A tryptophan sits in a loop on the surface of superoxide dismutase, with histidines and tyrosines from neighbouring helices close by and a patch of asparagines to one side. This was the site for a 63-residue minibinder, which a script altered one mutant at a time, always starting from the best design so far, the parent. Every structure and outcome here is a computer prediction, and none was measured.

The target: MSFELPALPYEKNALEPHISAETLEYHYGKHHNTYVVNLNNLVKGSEFEGKSLVEIVKTSTGGVFNNAAQVWNHTFYWHCLSPQGGGEPTGAVAEAINKSFGSFAAFKEQFTDAAVKNFGAGWTWLVKKADGSLAIVSTSNAATPLTGADVPLLTVDVWEHAYYIDYRNARPKYLENFWALVNWAFVAENLA

The starting binder: DLAYGEEMVEQMAANIKDPDERRAFLRLARKLLRKGVTYGMIEFLYVVYPDGRYLKVFEELAR

Modelled complex:
Amino acid sequence: MSFELPALPYEKNALEPHISAETLEYHYGKHHNTYVVNLNNLVKGSEFEGKSLVEIVKTSTGGVFNNAAQVWNHTFYWHCLSPQGGGEPTGAVAEAINKSFGSFAAFKEQFTDAAVKNFGAGWTWLVKKADGSLAIVSTSNAATPLTGADVPLLTVDVWEHAYYIDYRNARPKYLENFWALVNWAFVAENLA
Amino acid sequence: DLAYGEEMVEQMAANIKDPDERRAFLRLARKLLRKGVTYGMIEFLYVVYPDGRYLKVFEELAR
Repeated sequence: MSFELPALPYEKNALEPHISAETLEYHYGKHHNTYVVNLNNLVKGSEFEGKSLVEIVKTSTGGVFNNAAQVWNHTFYWHCLSPQGGGEPTGAVAEAINKSFGSFAAFKEQFTDAAVKNFGAGWTWLVKKADGSLAIVSTSNAATPLTGADVPLLTVDVWEHAYYIDYRNARPKYLENFWALVNWAFVAENLA
Repeated sequence: DLAYGEEMVEQMAANIKDPDERRAFLRLARKLLRKGVTYGMIEFLYVVYPDGRYLKVFEELAR
């Protein structure tokens, strides 16, 4: 069974003016799709044939891991964004953020700082720890909290392909615009 | 970080069918990594300049 590029949850232009349709044409249509194609090629005839994406991410290394993790990370990322996103969290998410970070404003500042300072390509995550508290984790390249005990709640992609068409070297501007798109309903689902 | 970039550049090169293009890619991408260009930028440029067009961009950046 081969893996497929999942459908975007919205139209390619739906995240404008924060993330352009051109960015999605490349980020989704080329970068994400290439990870899927590479993964299928690497899995065919290997010990990973027939295994689920999550199982491959948790058990593989090297090129298989790099492509499998990026397939998973990008699928997760598209659901972290919404054309109706932004604003502040409510309910259980707001309570958990307040408990772990003191306030949404403090969380937002810390998350933004972590994402901007995550050197090179990678991802920055809001996760739930085993003790129920929330934490911010930055990962390099394809690395993902899916391989560990933390539960991913929200991510931002800080690979150049996520922002360079729209923002060039200004990752802080990309992060400013990210907050207008955050899908707090998805975060609430992941927290539950 | 530099070791990760070199490994990924080699994996990208393995997917390039034309041997002349593959050799040029490896030479230029490795030079860019040593000059401090991130692998993420190399990947971005490779994709947005298709059909070998990235080679000229890599040459200019590598000077």

In the starting model, the binder's third helix lay against that tryptophan, Trp159, and the target's His31, Tyr35, His161 and Tyr164. Its first helix reached the target's Asn66 and Asn141.

The first mutant was M8D+E43K. The binder's Met8, in helix 1, rested on the target's Asn66, while Glu43, in helix 3, lay against His31 and Trp159 and hydrogen-bonded to Tyr35 and His161. For M8D+E43K, predicted binding was far lower than the parent's. The binder could no longer be placed with confidence. Lysine cannot accept hydrogen bonds as glutamate does, which may explain the loss, although the aspartate could share the blame.

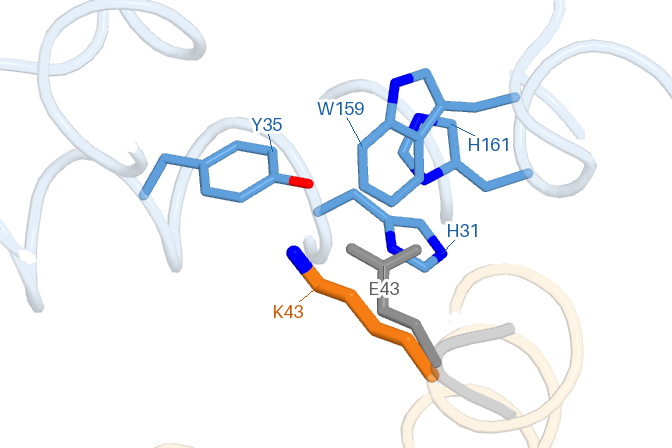
E43K laid onto the parent's pose, with the old side chain in gray, the new one in orange and the target's His31, Tyr35, Trp159 and His161 in blue. In every panel, a dashed line is a polar contact in that particular model; the text follows the consensus of the predictions, so the two can differ.

E43I changed only the glutamate, putting a branched hydrocarbon in place of the partner of the target's Tyr35 and His161. The prediction classed this mutant as strongly affinity-reducing. No reliable pose emerged, plausibly because isoleucine offers those polar groups nothing to bond with.

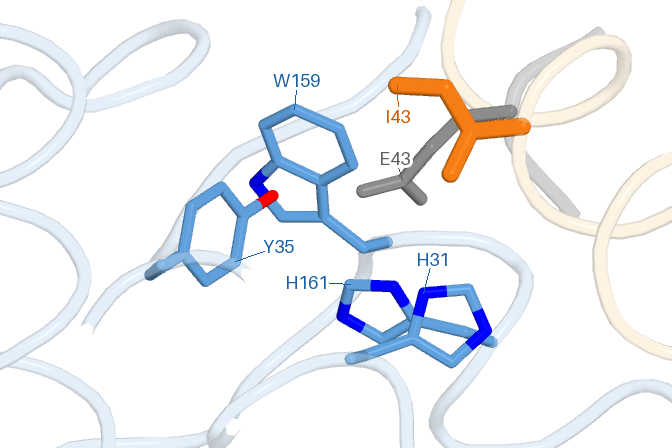
E43I beside the target's His31, Tyr35, Trp159 and His161.

E43M tried a flexible, unbranched side chain in the same spot against the target's His31 and Trp159. Its computed affinity trailed the parent's by a wide margin, and its position on the target was uncertain. Methionine has roughly the reach of glutamate, so filling the space was apparently not enough.

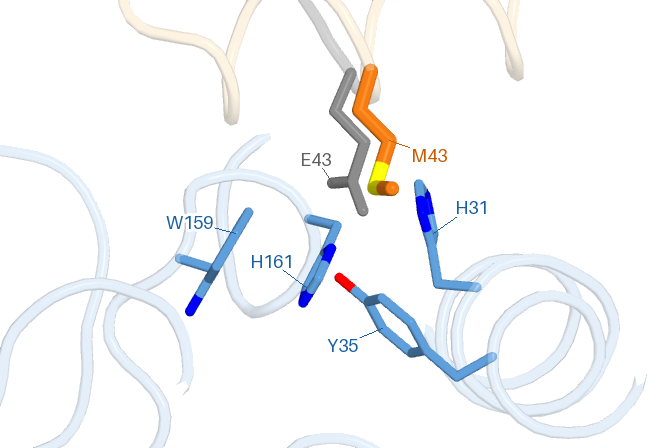
E43M with the target's His31, Tyr35, Trp159 and His161.

G40D added an acidic side chain to helix 3 where the binder's Gly40 had only grazed the target's Ala121, Trp159 and Glu160. Scored against the parent, this variant was predicted to bind far worse. The model found no convincing complex. Glycine probably lets the helix approach closely, whereas aspartate would crowd the gap and bring a negative charge near Glu160.

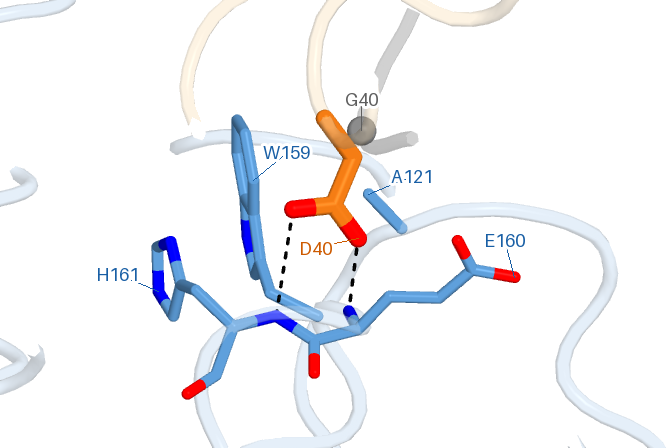
G40D among the target's Ala121, Trp159, Glu160 and His161.

Y4H+N15Y altered helix 1, where the binder's Tyr4 leaned on the target's Asn141 and its Asn15 brushed Asn38. The expected effect on affinity was severely detrimental. With no trustworthy pose, there were no new contacts to inspect. The smaller ring at position 4, the added bulk at 15, or both could have been responsible.

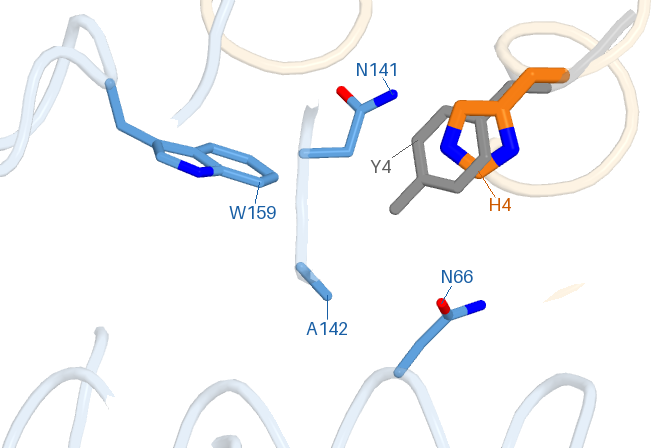
Y4H laid onto the parent's pose, near the target's Asn66, Asn141, Ala142 and Trp159.

F44W enlarged the binder's Phe44, a helix 3 residue nestled against the target's His161, Tyr164 and Ile165. The modelled interface after F44W was plausibly much less stable. The binder lacked a well-defined placement, which suggests that tryptophan's double ring was too large for a space that suited phenylalanine.

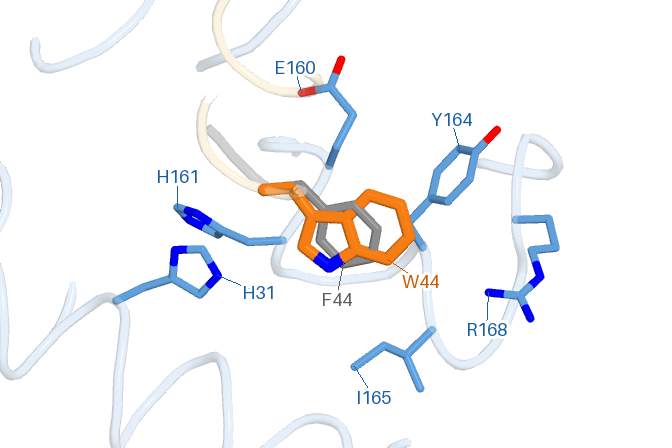
F44W laid onto the parent's pose, with target residues including His161, Tyr164 and Ile165.

Q11N+M41L made two conservative substitutions. The binder's Gln11, in helix 1, skimmed the target's Gly63 and Asn66, and Met41, in helix 3, lay across Glu160 and Tyr164. For this pair, computed binding was much lower, and again no pose was dependable. Branched leucine may fit that surface less well than pliable methionine, but its effect could not be separated from the shortening at position 11.

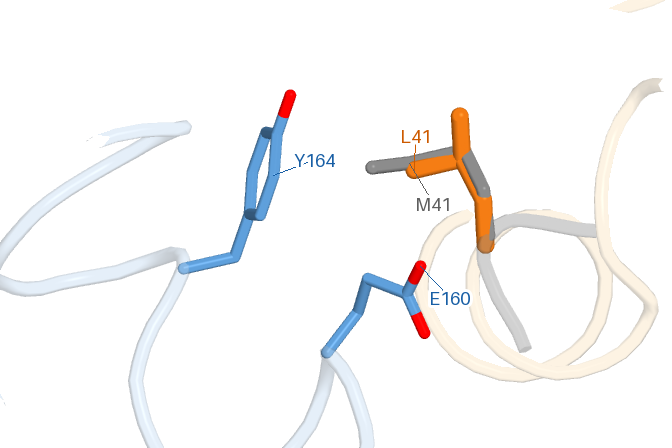
M41L next to the target's Glu160 and Tyr164.

Y49L, still made on the starting design, replaced a binder tyrosine in the loop after helix 3 that had no lasting contact with the target. The prediction classed it as affinity-enhancing, and it became the parent. Leu49 made no steady contact either, but helix 1 gained some: Tyr4 now met the target's Trp159, and Glu7 lay against Gly62 and hydrogen-bonded to the backbone of Gly63. The benefit was presumably indirect, perhaps through a change in how the binder's helices settled.

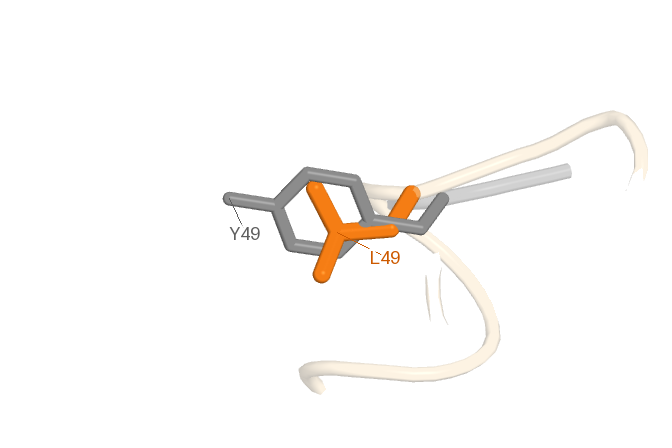
Y49L, with no target residue near enough to be drawn.

F44V shrank the binder side chain that had rested on the target's His161, Tyr164 and Ile165. Its predicted affinity fell far short of the new parent's. Val44 reached only His161, and although the binder's Val48 picked up Ile165, that evidently did not compensate. Taken with F44W, this pointed to a space matched to phenylalanine in size and shape.

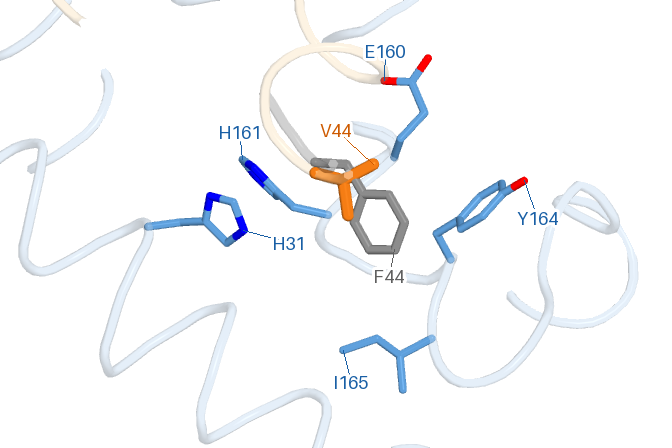
F44V facing the target's His31, Glu160, His161, Tyr164 and Ile165.

Y39F+E43D removed the hydroxyl from the binder's Tyr39, which sat in helix 3 against the target's Trp159, and shortened Glu43, which in this parent hydrogen-bonded to His31 as well as Tyr35 and His161. Compared with the parent, its modelled binding was judged about equivalent, and it was not carried forward. Phe39 still met Trp159. Asp43 kept the bonds to the histidines but lost the one to Tyr35, along with the close fit against His31 and Trp159. The ring at 39 and the histidine bonds at 43 may be what counts, though the two substitutions could also have offset each other.

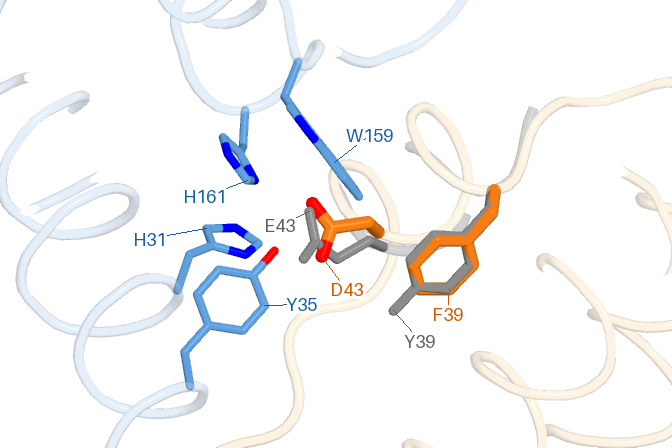
Y39F+E43D with the target's His31, Tyr35, Trp159 and His161.

E6R+M12Q changed the binder's Glu6 and Met12, helix 1 residues with no persistent hold on the target. The predicted effect on affinity was beneficial, and both substitutions joined Y49L in the parent. Neither Arg6 nor Gln12 engaged the target steadily, so the contacts do not explain the gain.

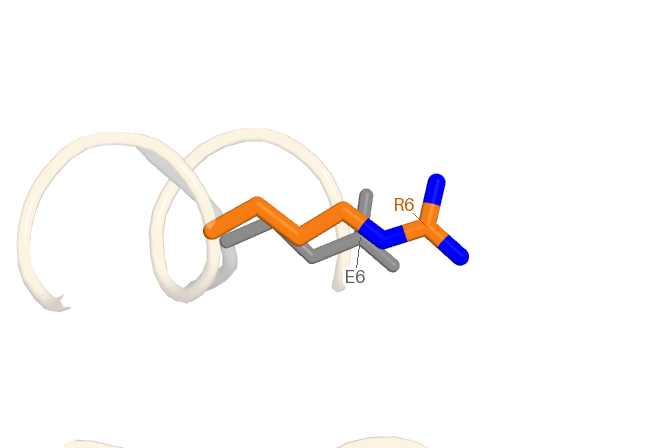
E6R, with no target residue close enough to appear.

Q11E+V48L involved both contact helices. In this parent the binder's Gln11 touched the target's Asn38 and hydrogen-bonded to Asn67, while Val48 rested on Tyr26. The computed interface was plausibly more stable afterwards, and this mutant became the parent. Glu11 kept the bond to Asn67 without the Asn38 contact, and Leu48 spanned Tyr26 and Ile165. Leucine's longer reach across a hydrophobic patch is an appealing explanation, but neither substitution was tested alone.

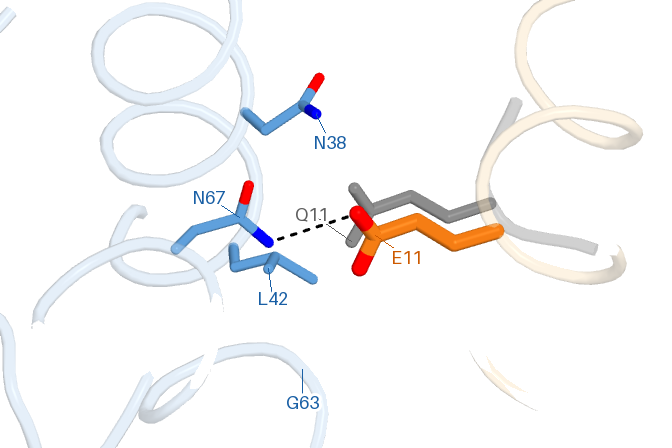
Q11E near the target's Asn38, Leu42, Gly63 and Asn67.

E43Q removed the charge from the binder glutamate that bonded to the target's His31, Tyr35 and His161. For E43Q, predicted binding held about steady, and the parent kept Glu43. Gln43 made the same hydrogen bonds and lay against His31 and Trp159 as before. Glutamate, aspartate and glutamine all carry a side-chain oxygen that can accept hydrogen bonds, while lysine, isoleucine and methionine do not. That ability seemed to matter more than charge.

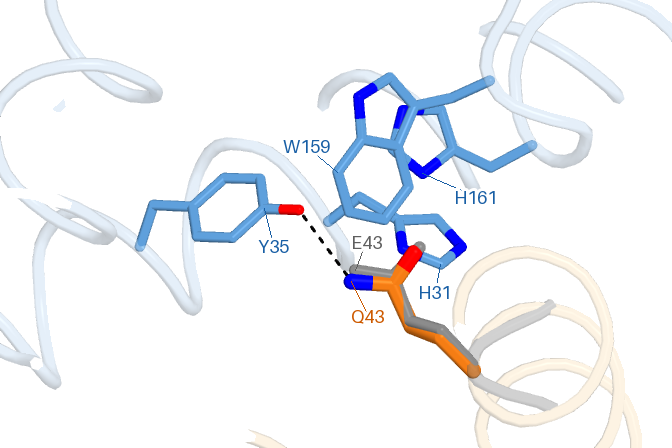
E43Q amid the target's His31, Tyr35, Trp159 and His161.

G40Y put an aromatic ring where the binder's glycine lightly touched the target's Ala121, Trp159 and Glu160. Set against the parent, its computed binding was judged far worse, and the model could not settle on a pose. Since a neutral side chain had now failed here as well as an acidic one, lack of room was the simplest inference.

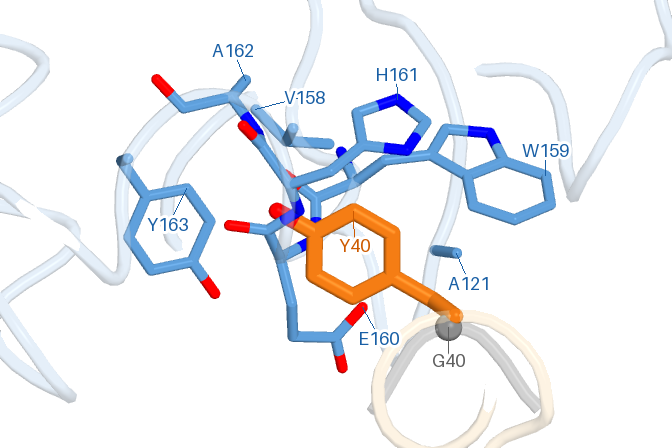
G40Y laid onto the parent's pose, among target residues including Ala121, Trp159, Glu160 and His161.

Y4M+E11L returned to helix 1, where the binder's Tyr4 by now contacted the target's Asn66, Asn141 and Trp159, and Glu11 bonded to Asn67. The expected effect on affinity was detrimental. Met4 only brushed Ser140 and Asn141, and Leu11 lay against Gly62 and Gly63 with no bond to Asn67. The binder's Glu7 also lost its hold on those glycines, and Leu48 lost Ile165. This polar patch probably suits a broad ring and a hydrogen-bonding partner better than two aliphatic chains, though the share of each is unknown.

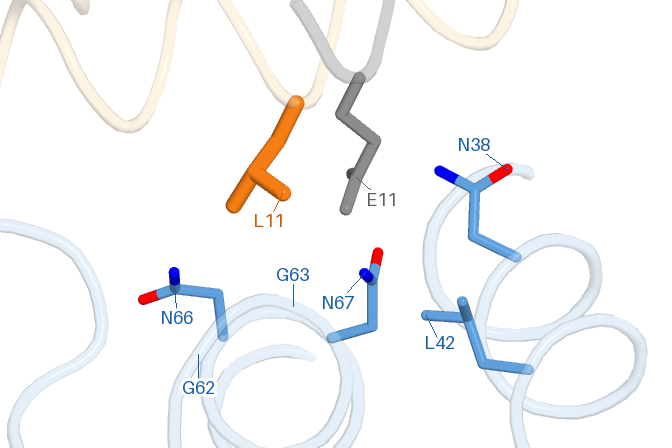
E11L with target residues including Gly62, Gly63, Asn66 and Asn67.

E11Q+M41K restored glutamine at the binder position bonded to the target's Asn67 and put lysine where Met41 lay on Glu160 and Tyr164. The predicted interface was plausibly less stable, so the parent stood. Lys41 kept methionine's contacts and added a hydrogen bond to Tyr164, but Gln11 only skimmed Asn67 and its neighbours. The binder's Thr38 lost its bond to Glu160, Leu48 left Tyr26 and Ile165 for contact and a backbone hydrogen bond with Thr34, and Val47 picked up Tyr26. Helix 3 seems to have shifted, with the new bonds failing to repay what was lost.

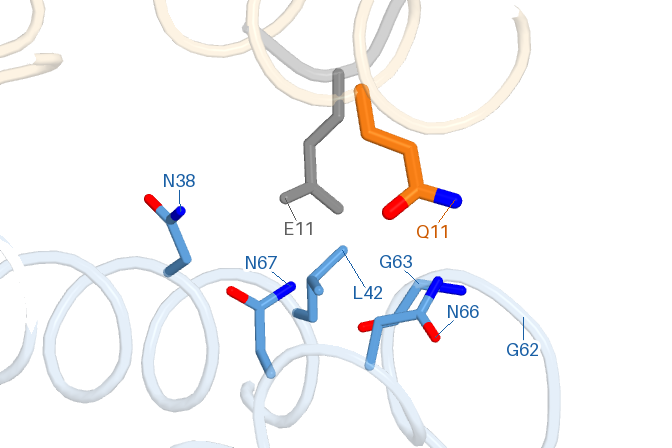
E11Q with target residues including Asn38, Gly63, Asn66 and Asn67.

The best design overall therefore carried E6R+Q11E+M12Q+V48L+Y49L. It had a confidently modelled interface and was predicted to bind far better than the starting binder.

Its sequence: DLAYGREMVEEQAANIKDPDERRAFLRLARKLLRKGVTYGMIEFLYVLLPDGRYLKVFEELAR

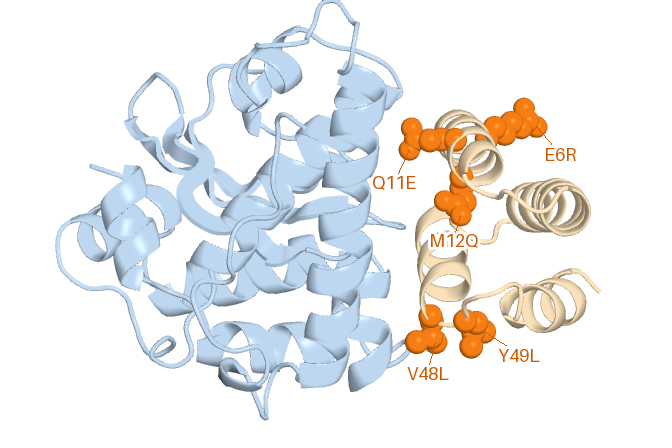
The whole final complex, with the target in pale blue, the binder in pale orange and the side chains that differ from the start as orange spheres.

The predictions favor a binder anchored by helix 3. Position 43 wants a hydrogen-bond acceptor facing the target's His31 and His161: glutamate or glutamine, which also reach Tyr35, or aspartate, which was tolerated alongside Y39F. Position 44 wants phenylalanine against His161, Tyr164 and Ile165, and position 40 wants glycine. Around that core, the favored design had an aromatic ring at 39 on Trp159, threonine at 38 bonded to Glu160, methionine at 41 across Glu160 and Tyr164, and leucine at 48 bridging Tyr26 and Ile165.

On helix 1, where substitutions were only tested in pairs, the predictions lean toward tyrosine at 4 and polar side chains at 7, 11 and 15 that can bond to the target's Gly63 backbone, Asn67 and Asn38 respectively. They also reward attention to binder positions outside the interface, such as 49. They argue against hydrophobic residues and probably lysine at 43, a much larger or smaller residue at 44, and added bulk at 40.